Client: The target is an antibiotic biosynthesis monooxygenase from Desulfobacteraceae, possibly one domain of the full protein. The binder is a 71-residue minibinder. Here are the starting sequences.
Target: MKISAVTVRVKKTFVNDFIEASKIHQADTVKEEGNLRFDFLQSLDDPTLFLFYEAYKSQADIEIHRKADSYRSWREAVDPWMSVPRVGVGYRAVAPDEGESFGYP
Starting binder: SSEEIKSEIERIIQMLSQDYMKAMLELSELEQQAKEEGDPEKEKKVRELKRQVIKAFIAAIMRLNKLRSQN

The predicted pose of the binder on its target:
């Protein structure tokens, strides 16, 4: 199982547009066989700051996600609105147990 | 040929993306003008149109990418 936290910063004028486009992206991503979780979060303190909290069955499933037509179309729609390059950091599960809580109920 | 079709699809994606960016900028200007004028009905209508443009663009790019990868 592979866990990732992807931080995105958007230009102020496109914050609401980024939310609309990324809700579509989230809905598409959770349909992928290899996806276990894809949470789309906005900072309470900085409305231009977002986090994608992601879990996949394997590294190969992350690669499938990055090649998906839905991912590529989302990137085309939102890339001009990012104020800096997005930052992805990988994690391993320490708690809870991998099998019980990383997918949706 | 397959290579010519892929190249043509890529050109269409780039042209569509440029038009999308311009449209979203213009709609964002209209949204801001509606806010400054204190016209919440116009603001709401512009927000809805922006949502429709985003959805339509994502769907169109997704279809074009699929066609490109099949050739």
What does the binding site look like?

Consultant: It is mostly helical. Ala21, Ile24, Ala77, Pro80 and Trp81 give it a greasy centre, with Phe14 on a nearby loop. Around them sit acidic residues, Asp17, Glu20, Asp28, Asp69 and Glu76, plus the basic Arg72. Two binder helices cover this surface. Both the interfaces and the binding effects discussed here are computed, the effects by a model scoring predicted structures; nothing has been measured.

Client: Start with N65H. Asn65 is on the binder's second helix and only grazes the target's Asp69, Arg72 and Ser73. What does histidine do?

Consultant: The mutation is predicted to improve binding, so N65H joins the incumbent. His65 rests against Asp69 and Arg72 and hydrogen-bonds to Glu76. The likely reason is that the larger ring reaches partners asparagine barely met.

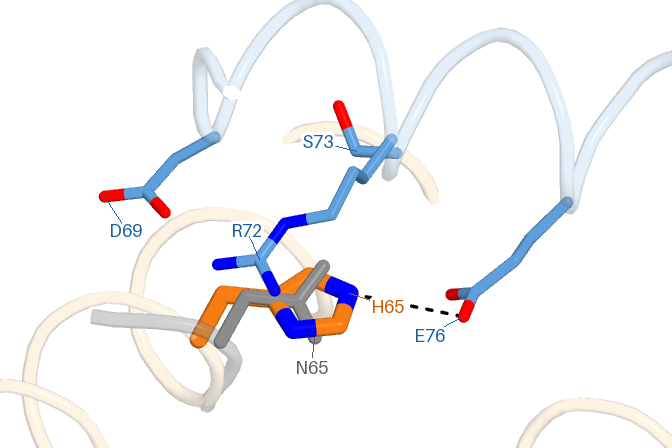
N65H, with the old side chain in gray, the new one in orange and target residues Asp69, Arg72, Ser73 and Glu76 in blue. These views use one predicted model apiece and draw its polar contacts as dashes; the text counts only contacts that most of the models share.

Client: Next is K50Q, also on helix 2. Lys50 forms a salt bridge with the target's Asp17. Can a neutral polar residue stand in?

Consultant: Predicted affinity falls sharply, and the incumbent keeps Lys50. The model no longer settles on a reliable interface, so Gln50's contacts can't be read. Glutamine has no charge to pair with Asp17, which probably accounts for much of the loss.

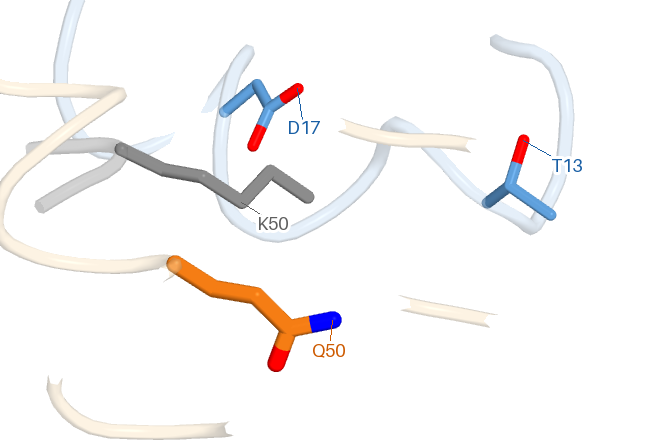
K50Q beside target residues Thr13 and Asp17.

Client: In the next round, K66T shortens a helix 2 lysine that just brushes Asp69.

Consultant: Predicted binding is essentially unchanged, and the incumbent stands. Thr66 does pick up a hydrogen bond to Asp69, yet that brings no visible benefit. Perhaps this contact is too marginal to matter.

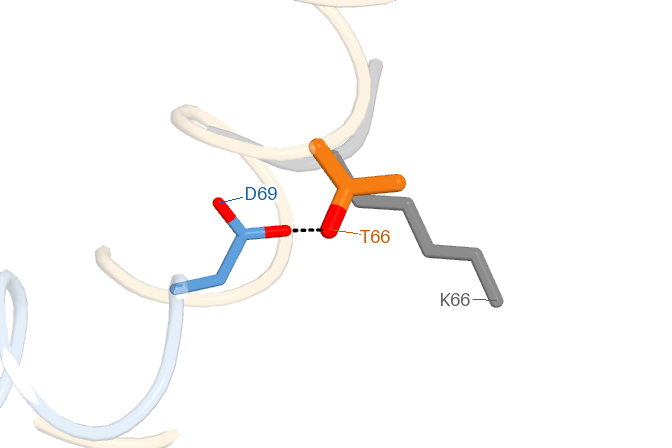
K66T beside target residue Asp69.

Client: Now a double, I58T/I61E. On helix 2, Ile58 packs against Ala21, Ile24 and Ala77, while Ile61 leans on Ser73. Both become more polar.

Consultant: The pair comes out behind in the prediction and is dropped. Thr58 keeps Ala77 and touches Ser73, but loses Ala21 and Ile24. Glu61 lies against Glu76, an acid beside an acid. Nearby, Ile54 loses Asp17 and Ala21, and Met24 trades Asp17 for Phe14. Lost greasy contact and like-charge repulsion are both plausible causes, but the round can't separate them.

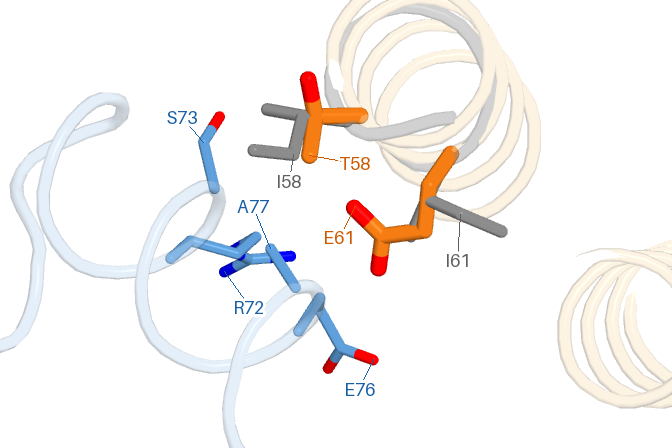
I58T/I61E near target residues Arg72, Ser73, Glu76 and Ala77.

Client: What about P40K/I54V? Pro40 has no steady contact with the target. Ile54 packs on Asp17, Ala21 and Trp81.

Consultant: Predicted binding is about the same, so neither mutation is carried forward. Lys40 still finds no steady partner, and Val54 holds on to Trp81 alone. Tyr20 also loses Trp81, Met24 swaps Asp17 for Phe14, Lys55 loses Ile24 and Ile61 gains Glu76. Valine is still greasy, which may be why the thinner contact is tolerated.

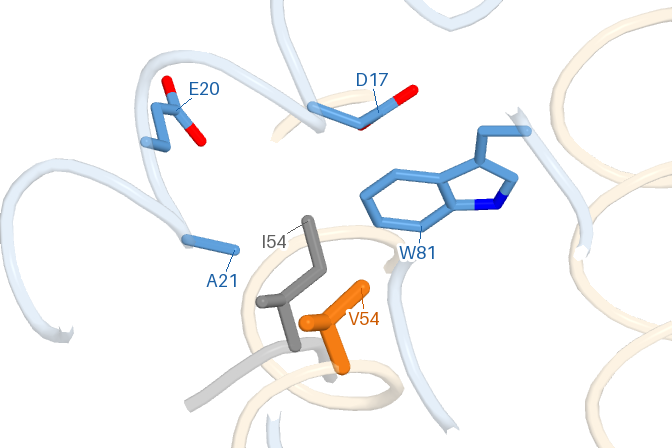
I54V beside target residues Asp17, Glu20, Ala21 and Trp81.

Client: Back to Lys50 and its salt bridge with Asp17. K50Y puts an aromatic ring there instead.

Consultant: This mutation is predicted to impair binding severely, and the incumbent stays put. Again no dependable interface emerges from which to read contacts. Like glutamine, tyrosine can't supply the positive charge facing Asp17, and that shared lack is the simplest explanation.

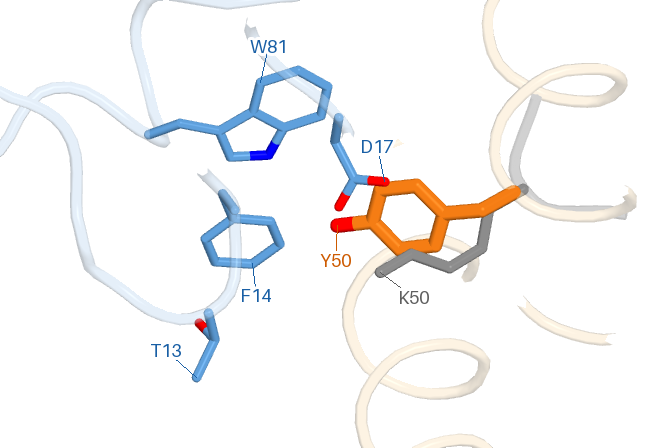
K50Y near target residues Thr13, Phe14, Asp17 and Trp81.

Client: I61A trims the helix 2 isoleucine that sits on Ser73. Does losing that bulk hurt?

Consultant: No, it comes out ahead in the prediction, and the incumbent now carries I61A alongside N65H. Ala61 still touches Ser73, and the backbone of Met62 gains a hydrogen bond to that same residue. Leu25 loses Phe14. A smaller side chain may simply let the helix sit better here.

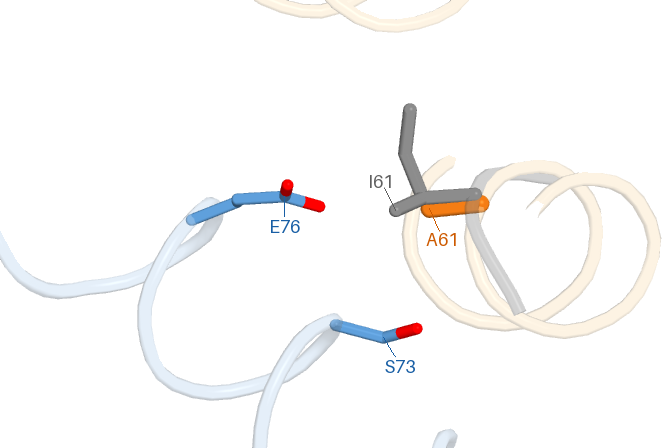
I61A beside target residues Ser73 and Glu76.

Client: K66Y revisits Lys66, which skims Asp69. Would a big aromatic find more to hold?

Consultant: It doesn't appear to: predicted affinity neither rises nor falls appreciably, and Lys66 remains. Tyr66 skims Asp69 just as lysine did, so there is little new contact to reward.

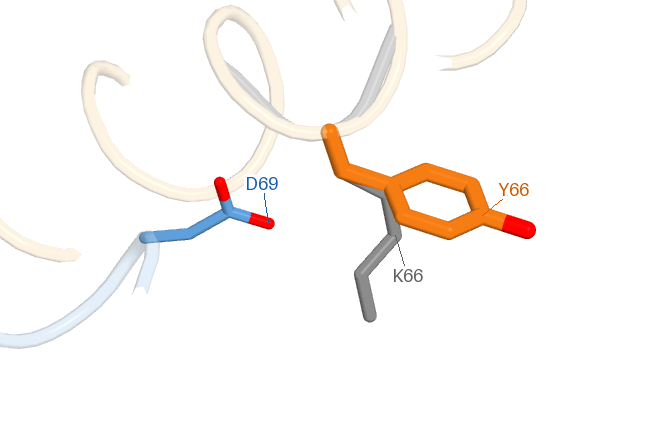
K66Y beside target residue Asp69.

Client: I58W enlarges a residue already packed on Ala21, Ile24 and Ala77.

Consultant: It is predicted to destabilize the complex strongly, so the incumbent keeps Ile58. No trustworthy placement of Trp58 comes out, which leaves its contacts unknown. The likeliest problem is size, with tryptophan too bulky for the space isoleucine occupies.

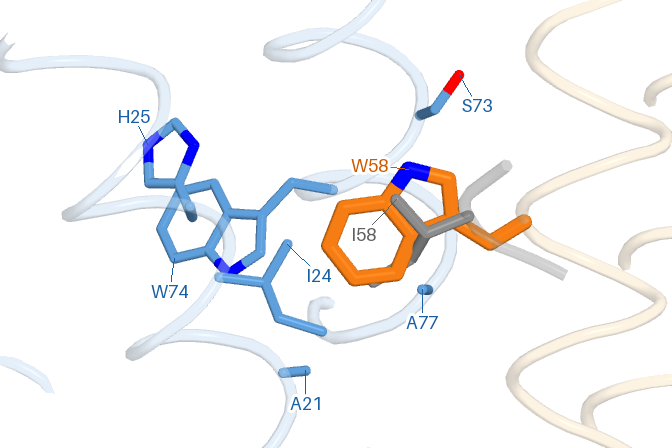
I58W near target residues Ala21, Ile24, His25, Ser73, Trp74 and Ala77.

Client: H65A tests the incumbent's histidine, which packs on Asp69 and Arg72 and hydrogen-bonds to Glu76.

Consultant: Predicted binding is greatly reduced, and His65 stays. Ala65 keeps some contact with Asp69 but loses both Arg72 and the hydrogen bond to Glu76. Alanine has neither the reach nor the polar group to replace them, which fits the earlier gain from N65H.

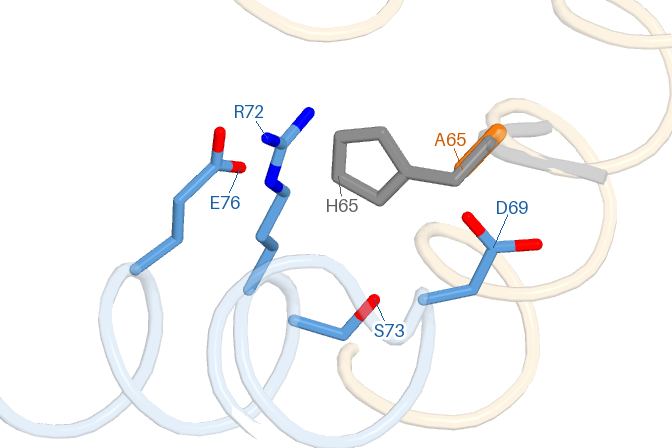
H65A beside target residues Asp69, Arg72, Ser73 and Glu76.

Client: On helix 1, Tyr20 hydrogen-bonds to the backbone of Ala77 and packs on Ala77 and Trp81. What does Y20R do?

Consultant: Predicted affinity drops by a wide margin, so Tyr20 is retained. Arg20 actually hydrogen-bonds to the backbone of both Glu76 and Ala77 and still packs on Ala77, but it leaves Trp81. Around it, Met21 gains Phe14 and Trp81, Met24 loses Trp81, and the binder's Glu10 comes close to Glu76, like charge to like. A charged chain is probably a poor substitute for an aromatic one in this greasy patch.

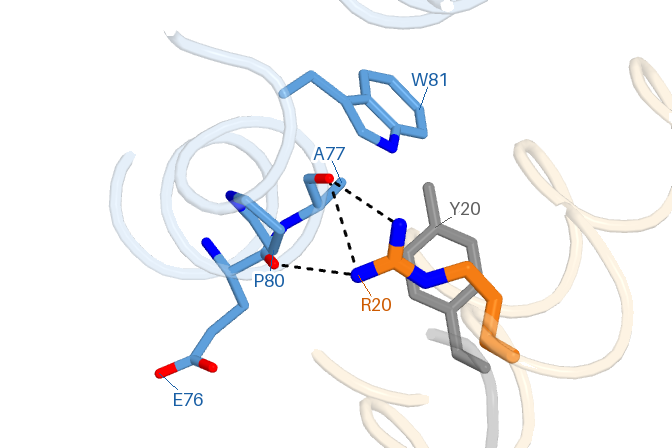
Y20R beside target residues Glu76, Ala77, Pro80 and Trp81.

Client: Then F57L/R68I, both on helix 2. Phe57 packs on Glu76 and Ala77, and Arg68 sits near Arg72, a like charge.

Consultant: The double falls far behind in the prediction and is rejected. Neither new residue can be placed with confidence. Losing the aromatic ring at 57 could be to blame, but R68I came with it, so the cause stays open.

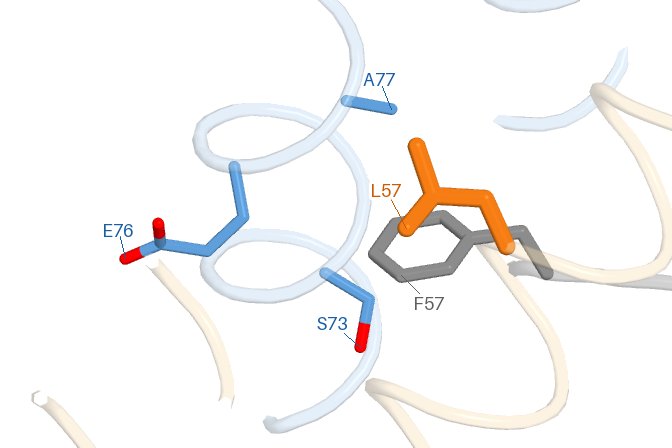
F57L near target residues Ser73, Glu76 and Ala77.

Client: I54R/F57Y changes Phe57 again, together with Ile54, which packs on Asp17, Ala21 and Trp81.

Consultant: Together they are predicted to weaken binding dramatically, and the incumbent is untouched. Once more the model offers no firm interface. Arginine's charge seems ill-suited to a position that packs on Ala21 and Trp81, though F57Y may share the blame.

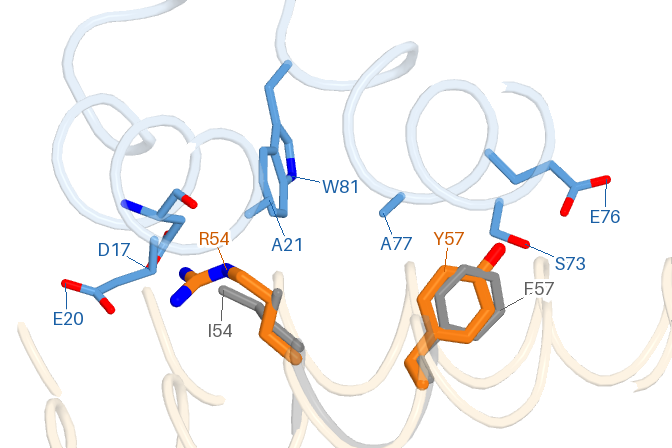
I54R/F57Y near target residues Asp17, Glu20, Ala21, Ser73, Glu76, Ala77 and Trp81.

Client: M21Q/M62K replaces two methionines. Met21, on helix 1, packs on Pro80. Met62, on helix 2, packs on Asp69 and Ser70, and its backbone hydrogen-bonds to Ser73.

Consultant: The pair is predicted to stabilize the complex, and both mutations enter the incumbent. Gln21 keeps Pro80 and adds hydrogen bonds to Trp81 and to the backbone of Glu76 and Ala77. Lys62 forms a salt bridge with Asp28, keeping Ser70 and the backbone bond but not Asp69. New polar and charged partners probably help, though how the gain divides between the two is unknown.

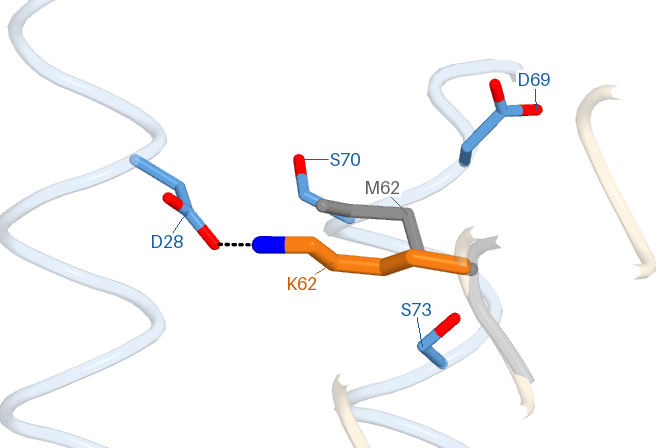
M62K beside target residues Asp28, Asp69, Ser70 and Ser73.

Client: K66R keeps the positive charge near Asp69, where Lys66 has only a glancing contact.

Consultant: No real change is predicted, and the incumbent keeps lysine. Arg66's contact with Asp69 is just as slight, and with charge preserved too, little separates the two.

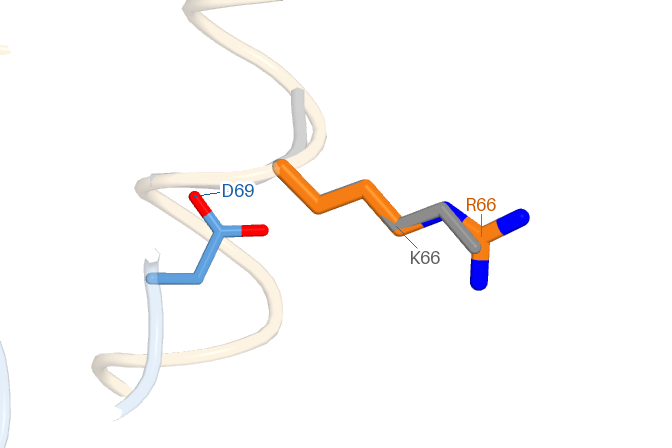
K66R beside target residue Asp69.

Client: K55Q, on helix 2, replaces a lysine that lightly touches Ile24.

Consultant: Predicted binding holds level, so the mutation isn't adopted. Gln55 hydrogen-bonds to Glu20, and Ile54 also gains contact with Glu20. The contacts don't explain why these additions bring no advantage.

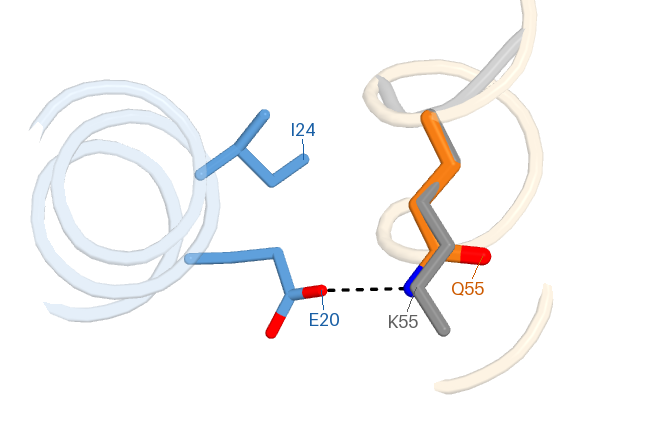
K55Q beside target residues Glu20 and Ile24.

Client: Does S17V/K55Q differ? Ser17, on helix 1, now only grazes Glu76, and Lys55 still barely meets Ile24.

Consultant: This combination also scores on a par with the incumbent, which remains as it was. Val17 packs on Glu76, while Gln55 and Ile54 make the same new contacts with Glu20. Valine offers no polar group to an acidic neighbour, so the added touch may be worth little.

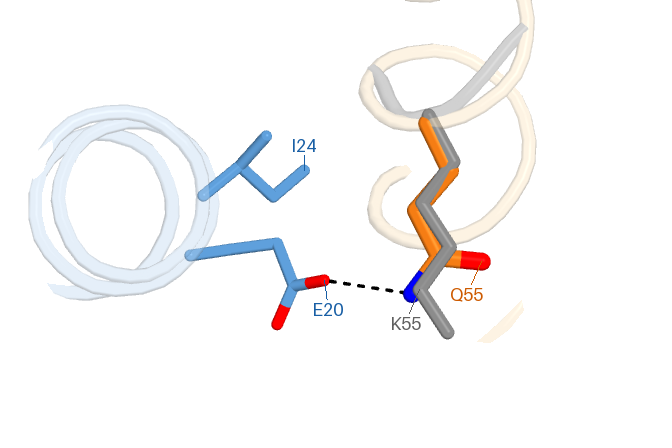
K55Q, from the S17V/K55Q pair, beside target residues Glu20 and Ile24.

Client: And S17V alone, from that same light contact with Glu76?

Consultant: Alone, it is again predicted to be neutral, and Ser17 stays. Val17 packs on Glu76 as before. Greasy contact with a charged residue is probably a weak gain.

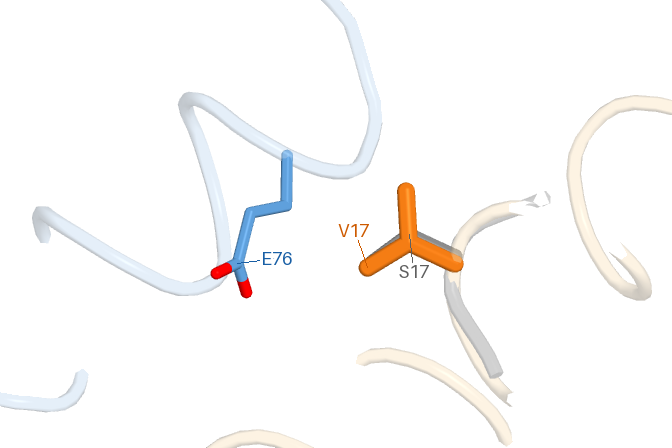
S17V beside target residue Glu76.

Client: R47Q/R51K, on helix 2: Arg47 has no steady contact, and Arg51 packs on Glu20.

Consultant: The prediction shows no meaningful difference, and the incumbent is kept. Gln47 still lacks a steady partner, and Lys51 packs on Glu20 as arginine did, with the same positive charge, which likely explains the tie.

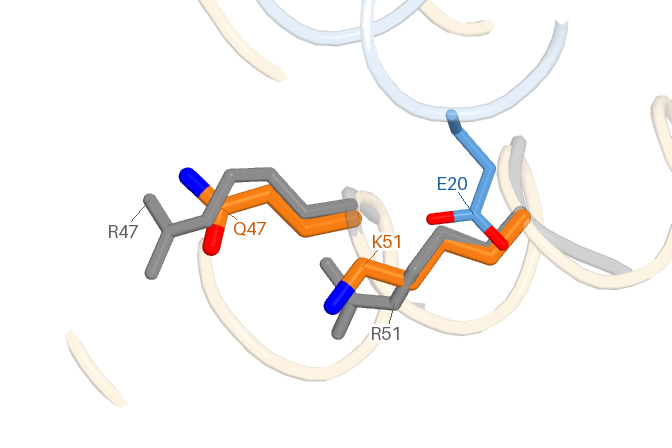
R47Q/R51K beside target residue Glu20.

Client: So which design stands as the overall best?

Consultant: The one carrying M21Q, I61A, M62K and N65H, predicted to bind far better than the start.
Final binder: SSEEIKSEIERIIQMLSQDYQKAMLELSELEQQAKEEGDPEKEKKVRELKRQVIKAFIAAAKRLHKLRSQN

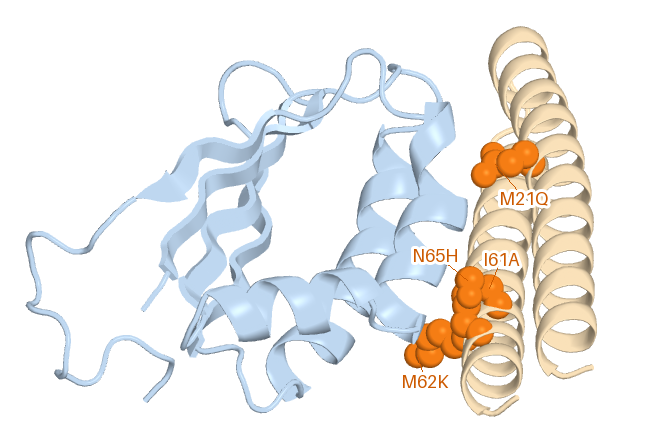
The whole final complex, with the target in pale blue, the binder in pale orange and the side chains changed from the start as orange spheres.

Client: What does this target want from a binder?

Consultant: The predictions favor a greasy core with well-placed charge around it. At 50, keep lysine opposite Asp17; neither neutral replacement holds up. At 58, keep isoleucine: tryptophan fails badly, and threonine did worse alongside I61E. Position 20 favors tyrosine over arginine near Ala77 and Trp81.

Position 65 wants histidine, which reaches Arg72 and Glu76; asparagine and alanine both do worse. Position 61 favors small alanine over isoleucine, and an acid facing Glu76 looks risky, though it was only tried with I58T. Gln21 and Lys62 are favored as a pair.

Phenylalanine at 57 and a greasy residue at 54 look wise, but the evidence comes from combined mutations. Valine at 54 appears tolerable. Positions 17, 55 and 66 accept the changes tried without gain, as does the 47/51 pair, so they offer freedom more than affinity. Above all, avoid removing the charge facing Asp17, or forcing bulk against Ala21, Ile24 and Ala77.